Engineer: The target is a SET domain-containing protein from Nostocales.

Target sequence: MLVFRDTETKGRGIFAQQDFAKGDLIERAAVIVIPKQQVKLITKTVLLNYYFGWHGESGAIGLGFASLFNHSYHPNAVYIKNFAKNVIDIVAHQYIREGQEITINYNGQVDDISPVWFDVEE

Starting nanobody, numbered sequentially along its chain: QWQLVESGGGLVQAGGSLRLSCTASGFDFDLYNMGWYRQTAGNEREWVAFIFSDGTIKYADSVKGRFTISRDNAKNTVYLQMNSLKPEDTAVYYCAASLTGPSDKSWGQGTPVTVSS

Folding the sequences together gives this model.
Amino acid sequence: MLVFRDTETKGRGIFAQQDFAKGDLIERAAVIVIPKQQVKLITKTVLLNYYFGWHGESGAIGLGFASLFNHSYHPNAVYIKNFAKNVIDIVAHQYIREGQEITINYNGQVDDISPVWFDVEE
Amino acid sequence: QWQLVESGGGLVQAGGSLRLSCTASGFDFDLYNMGWYRQTAGNEREWVAFIFSDGTIKYADSVKGRFTISRDNAKNTVYLQMNSLKPEDTAVYYCAASLTGPSDKSWGQGTPVTVSS
């Protein structure tokens, strides 16, 4: 169970409504696949900031909470693309207690320290 | 078919300068954040400089004031001007492209840089 709510310091976030053990599936988000030839069209819209790269130079829009998790360089979750089922799985990377914010690394790997386009307050 | 091709590497004396280029093809370059990484033998790649699609620039502390990243969207090219080079700058330099948000990076083949003392 997840909840989307405001924070006092970082705007909005996704919070756990139950405990998750490492390896637990937090959310399976279905995706809408964007054919390769249409990707340029969505990049002229706000969806530029929300789509994922998909196989074969296609794109995907995740449904549910998949695009709403905040970034951390010390995330407690990871996202995994499943091209065969057209889903994105959000999986606990460590134990997450009920009430904790769930975060991912926007760079794709939990230990990737590459910069993001905004200033990170940690 | 999309590609990133680096050029401009080579051997240079300490205190010298080099300019690296990375030319992209097969994708809409304007949308991508572009960066440079470097890798020494036996170590992980480390980021060096990034220029974002909105023009924001970030540098690793080890290169601030010596390196300058820039992009030319009309030529689909990102540059790294490396001044005041030191032997510890010796590495294979890789160009990288990524989108905003959670996405995989795309990589070039790398261009070696050797700084002799």
């Amino acid at each position: 169970m997840l909840v989307f709510r405001d924070t006092e310091t970082k705007g909005r976030g996704i919070f756990a409504q139950q405990d998750f053990a490492k390896g637990d599936l937090i959310e399976r988000a279905a995706v809408i696949v964007i054919p390769k030839q249409q990707v340029k069209l969505i990049t002229k819209t706000v969806l530029l900031n929300y789509y994922f790269g998909w196989h074969g130079e296609s794109g995907a829009i995740g449904l549910g909470f998949a695009s709403l998790f905040n970034h951390s360089y010390h995330p407690n979750a990871v996202y995994i693309k499943n091209f065969a089922k057209n889903v994105i799985d959000i999986v606990a990377h460590q134990y997450i207690r009920e009430g904790q914010e769930i975060t991912i690394n926007y760079n794709g790997q939990v230990d990737d320290i590459s910069p993001v386009w905004f200033d990170v307050e940690e | 078919q999309w590609q990133l091709v680096e050029s401009g590497g080579g051997l240079v004396q300490a205190g010298g300068s080099l300019r690296l280029s990375c030319t992209a093809s097969g994708f809409d370059f304007d949308l991508y954040n572009m960066g440079w990484y470097r890798q020494t033998a036996g170590n992980e790649r480390e980021w060096v400089a990034f220029i974002f699609s909105d023009g924001t620039i970030k540098y690793a502390d080890s290169v601030k004031g010596r390196f300058t990243i820039s992009r030319d969207n009309a030529k689909n090219t990102v540059y790294l001007q490396m001044n005041s080079l030191k032997p510890e700058d010796t590495a294979v330099y890789y160009c990288a492209a990524s989108l905003t948000g959670p996405s995989d990076k795309s990589w070039g083949q790398g261009t070696p840089v050797t700084v002799s003392s």

All structures and outcomes here are computed predictions, with no lab measurement behind them.

Would you expect K58Y, in the binder's CDR2, to destabilise the complex?

Analyst: Yes, it is predicted to be less stable. Neither the Lys58 design nor the Tyr58 variant can be placed reliably on the target, so contacts cannot say why. The starting design remains our baseline.

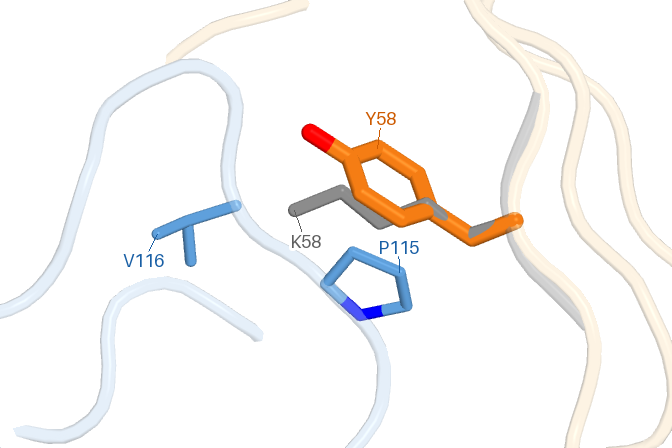
K58Y near target Pro115 and Val116, with the old binder laid onto the new pose, the old side chain gray, the new one orange and target residues blue. The close-ups each come from a single predicted structure, whose polar contacts are dashed; some don't hold up in repeat predictions, and the text doesn't count them.

Engineer: Would the F52V variant, also in CDR2, bind less well than the baseline?

Analyst: Yes, it is expected to bind less well. Valine offers less nonpolar surface than phenylalanine, but with both poses uncertain, no particular contact can be blamed. Phe52 stays.

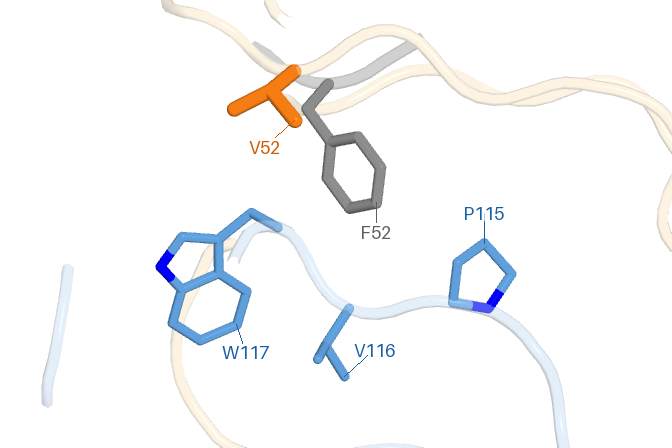
F52V beside target Pro115, Val116 and Trp117.

Engineer: Judge D104Q in CDR3: does binding drop?

Analyst: No, predicted binding holds about steady. Removing the negative charge leaves the binder's placement unresolved, and we keep Asp104.

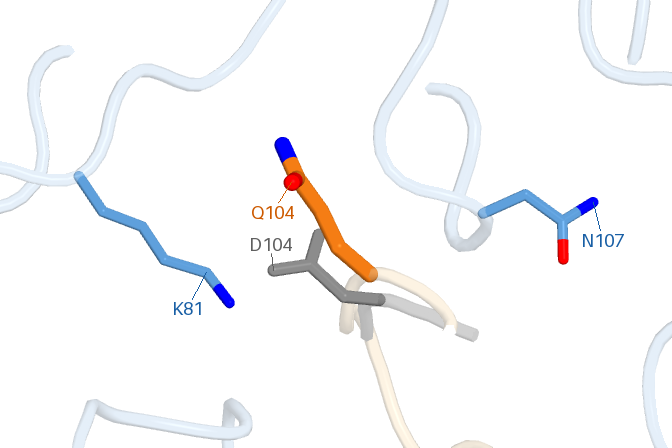
D104Q with target Lys81 and Asn107.

Engineer: Is P102K, in CDR3, likely to make the binder stickier?

Analyst: Yes, far stickier by prediction, and a well-defined pose appears. Binder Lys102 hydrogen-bonds to the backbone of target Tyr50, lies against target Phe52, Tyr79 and Tyr106, and pairs backbone to backbone with Gly53. Lysine supplies a backbone NH that proline lacks, plus a long, amine-tipped chain that plausibly suits this aromatic pocket. This variant becomes the baseline.

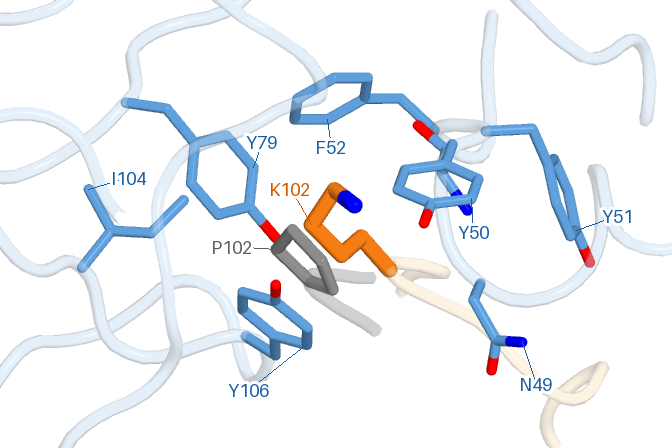
P102K among target Tyr50, Phe52, Tyr79 and Tyr106.

Engineer: Would ordering S103A, next along the loop, give me a better binder?

Analyst: No, the prediction is for an equivalent one. Serine's hydrogen bond to target Tyr51 goes, and alanine only grazes Tyr51 and Gly53. Binder Lys102 adds contacts with target Asn49 and Trp117, which may compensate. Ser103 stays.

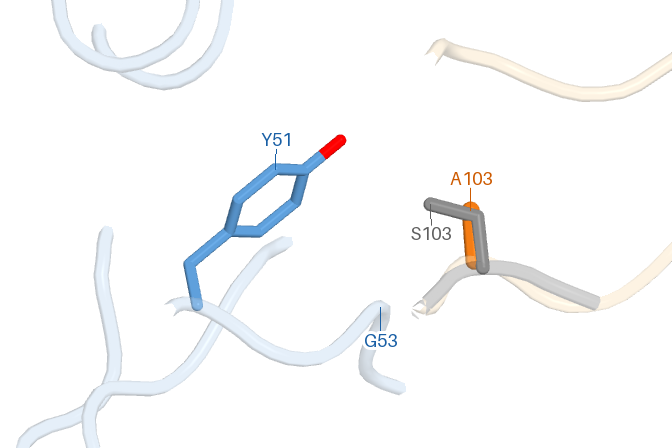
S103A beside target Tyr51 and Gly53.

Engineer: Would you expect S103R to destabilise the complex?

Analyst: Yes, modelled stability falls sharply. Arginine hydrogen-bonds to the target backbone at Asn49 and Ser67 and presses against target Tyr50, Phe52 and Tyr106. But binder Lys102 loses its hold on target Tyr50, Phe52 and Gly53. Arginine seems to compete for lysine's pocket, so its new contacts come at a neighbour's expense. The edit is dropped.

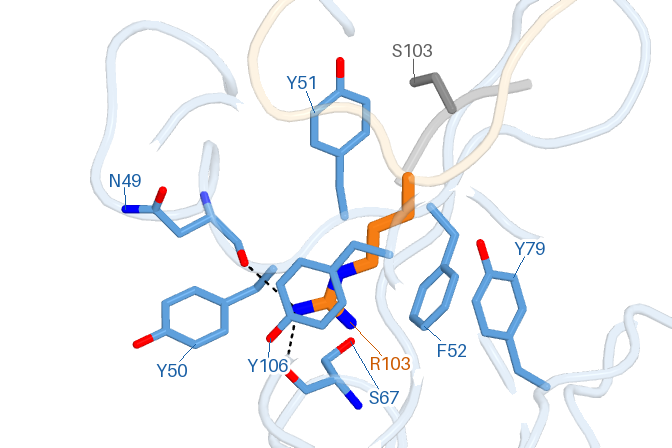
S103R among target Asn49, Tyr50, Phe52, Ser67 and Tyr106.

Engineer: Would the K102Y variant bind less well than the baseline?

Analyst: Yes, computed binding is weaker. Tyrosine still meets target Phe52, Tyr79 and Tyr106, and adds packing against Tyr50 and Trp117. However, lysine's hydrogen bond to the Tyr50 backbone disappears, and binder Thr100 leaves target Trp117. Extra aromatic contact apparently cannot cover those losses, so Lys102 stays.

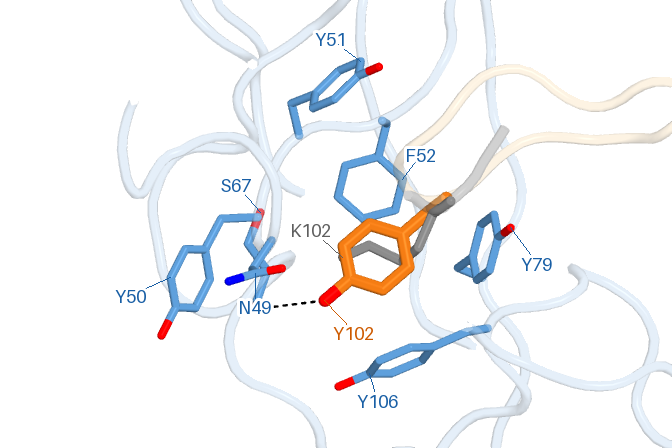
K102Y among target Tyr50, Phe52, Tyr79 and Tyr106.

Engineer: Judge K102V: does binding drop?

Analyst: Yes, it is predicted to drop steeply. Valine pairs with the target backbone at Tyr51 and Gly53 and touches the same rings as lysine, but it too lacks the bond to Tyr50. Backbone pairing alone thus seems insufficient, with reach and an amine tip probably mattering as well. We keep lysine.

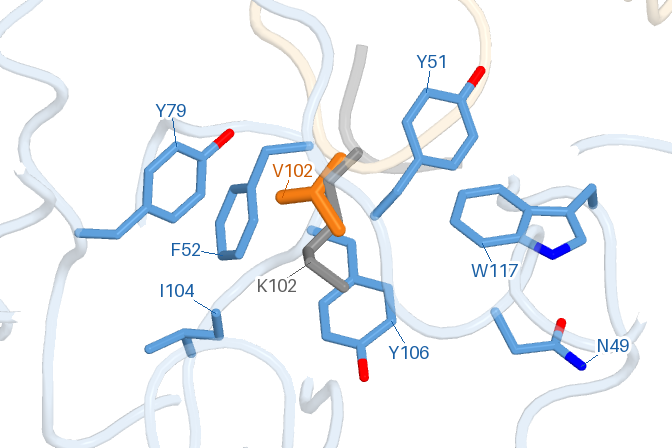
K102V with target Tyr51, Phe52, Tyr79 and Tyr106.

Engineer: Is D28S, in CDR1, likely to make the binder stickier?

Analyst: No, expected binding is about unchanged. Aspartate's salt bridge with target Lys40 gives way to hydrogen bonds from serine's side chain and backbone to target Glu57. Even with contacts gained elsewhere, it looks like an even trade, and the baseline stands.

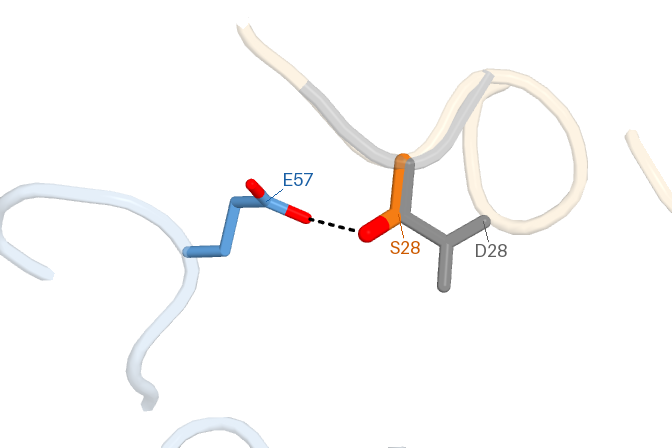
D28S near target Glu57, with the old binder laid onto the new pose.

Engineer: Would ordering G101Y, in CDR3, give me a better binder?

Analyst: No, a worse one is predicted. Glycine only brushes the target, whereas tyrosine contacts its Asn49, Tyr106, Val116, Trp117 and Phe118. Yet binder Thr100 loses its packing against target Leu48 and Trp117 and its backbone bond to Tyr51. Added bulk or lost flexibility may shift the loop. Gly101 stays.

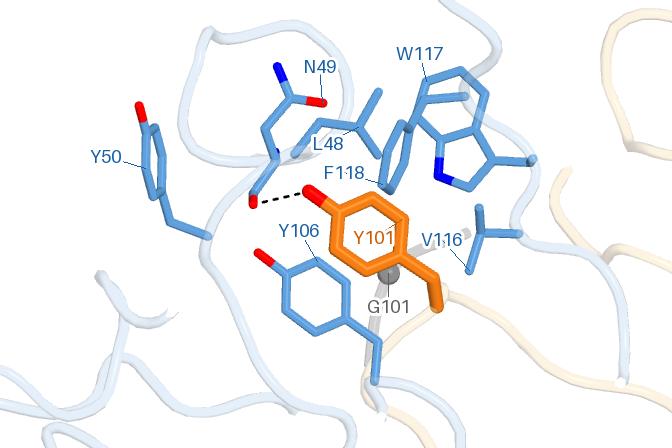
G101Y among target Asn49, Tyr106, Val116, Trp117 and Phe118.

Engineer: Would you expect K105N, in CDR3, to destabilise the complex?

Analyst: No, computed stability is much the same. The salt bridge to target Asp112 goes, and asparagine merely skims Ser114. Among other shifts, binder Asp30 gains a salt bridge to target Lys40, possibly offsetting the loss. We retain Lys105.

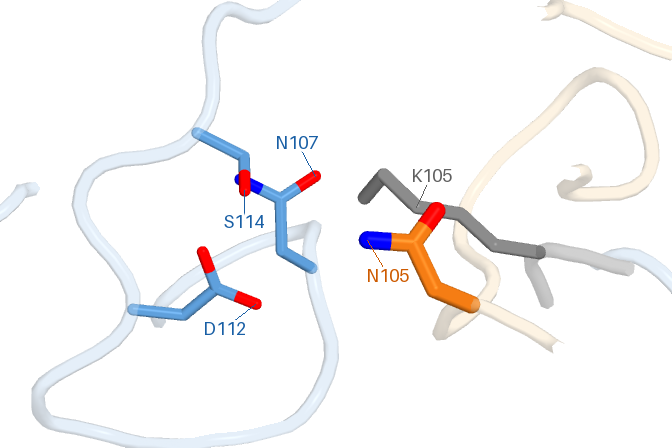
K105N with target Asn107, Asp112 and Ser114.

Engineer: Would the L31V variant, in CDR1, bind less well than the baseline?

Analyst: No, it is modelled to bind about as well. Both side chains rest against target Lys40, so the smaller nonpolar group appears sufficient. With no clear gain, Leu31 stays.

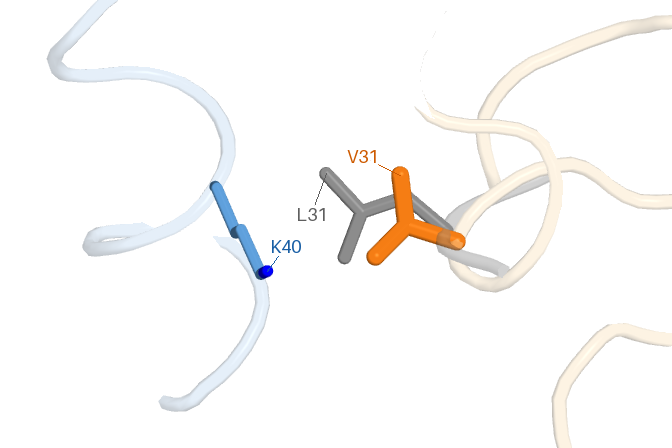
L31V beside target Lys40.

Engineer: Judge S103K, back in CDR3: does binding drop?

Analyst: Yes, predicted binding falls a long way. The variant has no dependable pose, so there are no contacts to compare with serine's bond to target Tyr51. Since alanine is tolerated and arginine is not, I infer that long, positive side chains fit poorly here. The baseline stands.

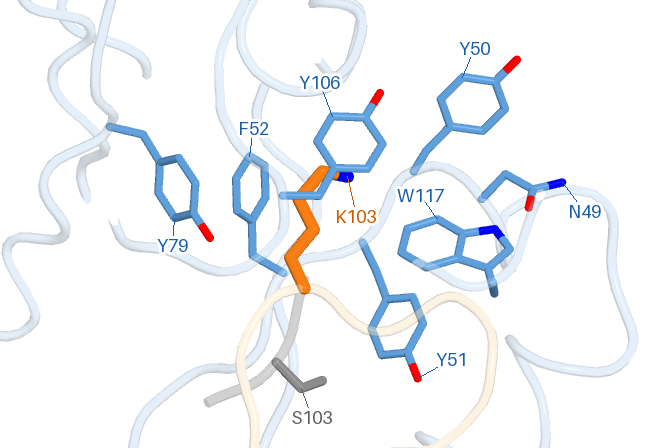
S103K with target Tyr50, Tyr51, Phe52 and Tyr106.

Engineer: Is F52R, in CDR2, likely to make the binder stickier?

Analyst: No, it is expected to be less sticky. Binder Phe52 covers target Pro115, Val116 and Trp117. Arginine keeps only Trp117, adding a bond to its backbone, and binder Trp47 loses its packing against target Ser114. Together with the earlier valine result, this suggests the nonpolar patch prefers a broad, uncharged ring. We keep phenylalanine.

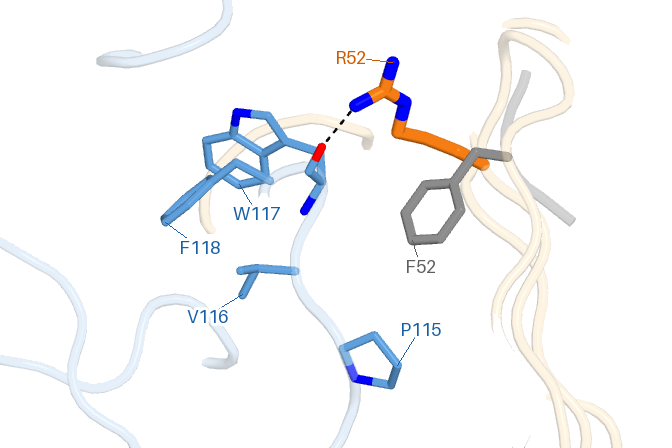
F52R beside target Pro115, Val116, Trp117 and Phe118.

Engineer: Would ordering L99Q, in CDR3, give me a better binder?

Analyst: Yes, a better one is predicted. Leucine hardly reaches target Val39 and Tyr51, while glutamine settles against Gly53 and Glu57 and hydrogen-bonds to the backbone of Trp54 and Ser58. Its amide probably satisfies polar groups that leucine cannot, although binder Thr100 gives up some packing. This variant becomes the baseline.

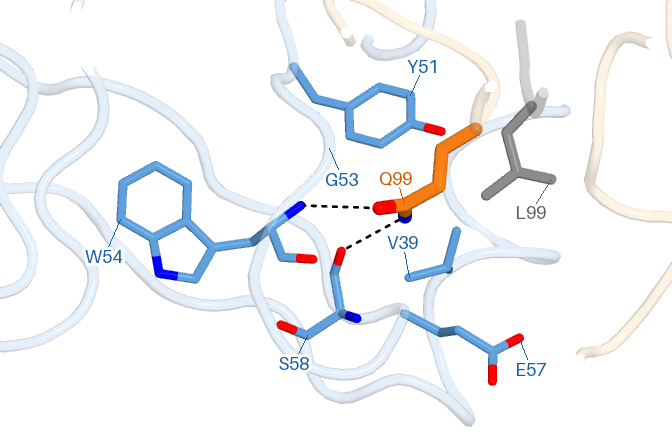
L99Q among target Gly53, Trp54, Glu57 and Ser58.

Engineer: Would you expect D28T, in CDR1, to destabilise the complex?

Analyst: No, the modelled complex is more stable, and the edit is kept. Threonine gives up the salt bridge to target Lys40, retains the backbone bond to Glu57, and adds side-chain hydrogen bonds to Lys36 and Glu57. A hydroxyl can both donate and accept, which may suit these oppositely charged partners. Serine has one too and brings no gain, but its baseline lacks Gln99, so we cannot credit threonine's methyl group alone.

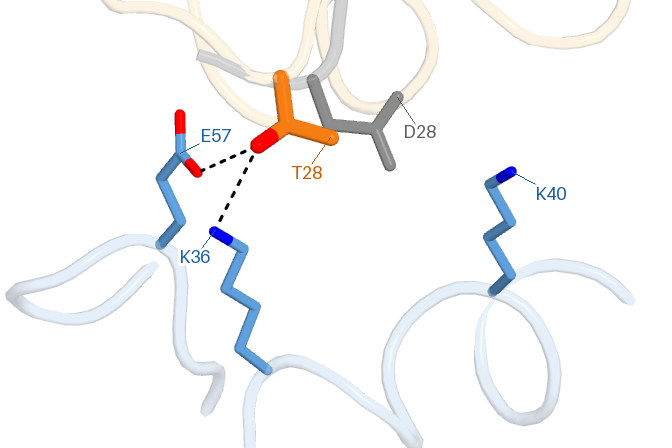
D28T with target Lys36, Lys40 and Glu57.

Engineer: Which design comes out best overall?

Analyst: The one carrying P102K, L99Q and D28T. It is predicted to bind far better than the start, with a confidently modelled interface.

Final sequence: QWQLVESGGGLVQAGGSLRLSCTASGFTFDLYNMGWYRQTAGNEREWVAFIFSDGTIKYADSVKGRFTISRDNAKNTVYLQMNSLKPEDTAVYYCAASQTGKSDKSWGQGTPVTVSS

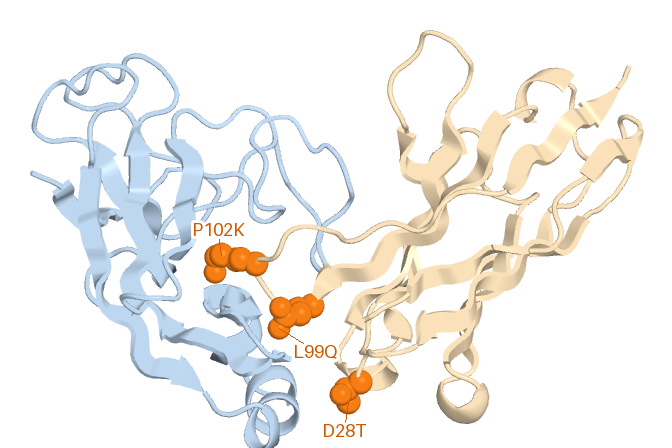
The whole final complex, with the target pale blue, the binder pale orange and the side chains changed by D28T, L99Q and P102K as orange spheres.

Engineer: What does this target want from a binder?

Analyst: Above all, the predictions favor lysine at binder position 102, reaching among target Phe52, Tyr79, Ile104 and Tyr106 to the backbone of Asn49 and Tyr50. They also favor glutamine at 99, whose amide bonds to the target backbone at Trp54 and Ser58, and, in that setting, threonine at 28 between target Lys36 and Glu57.

The binder's aromatic Trp47, Phe50 and Phe52 cover the target stretch from Ile113 to Trp117, though only position 52 is probed by edits. Nearby, binder Lys58 bonds to the target backbone and pairs with Asp119. Binder positions 31 and 105 appear more forgiving, accepting valine and asparagine respectively.

In the binder, the predictions argue against proline, valine or tyrosine at 102, valine or arginine at 52, and tyrosine at 58. They favor small residues flanking Lys102: glycine at 101, and serine or alanine at 103. Larger side chains there can make new contacts of their own while costing their neighbours contacts that appear to matter more.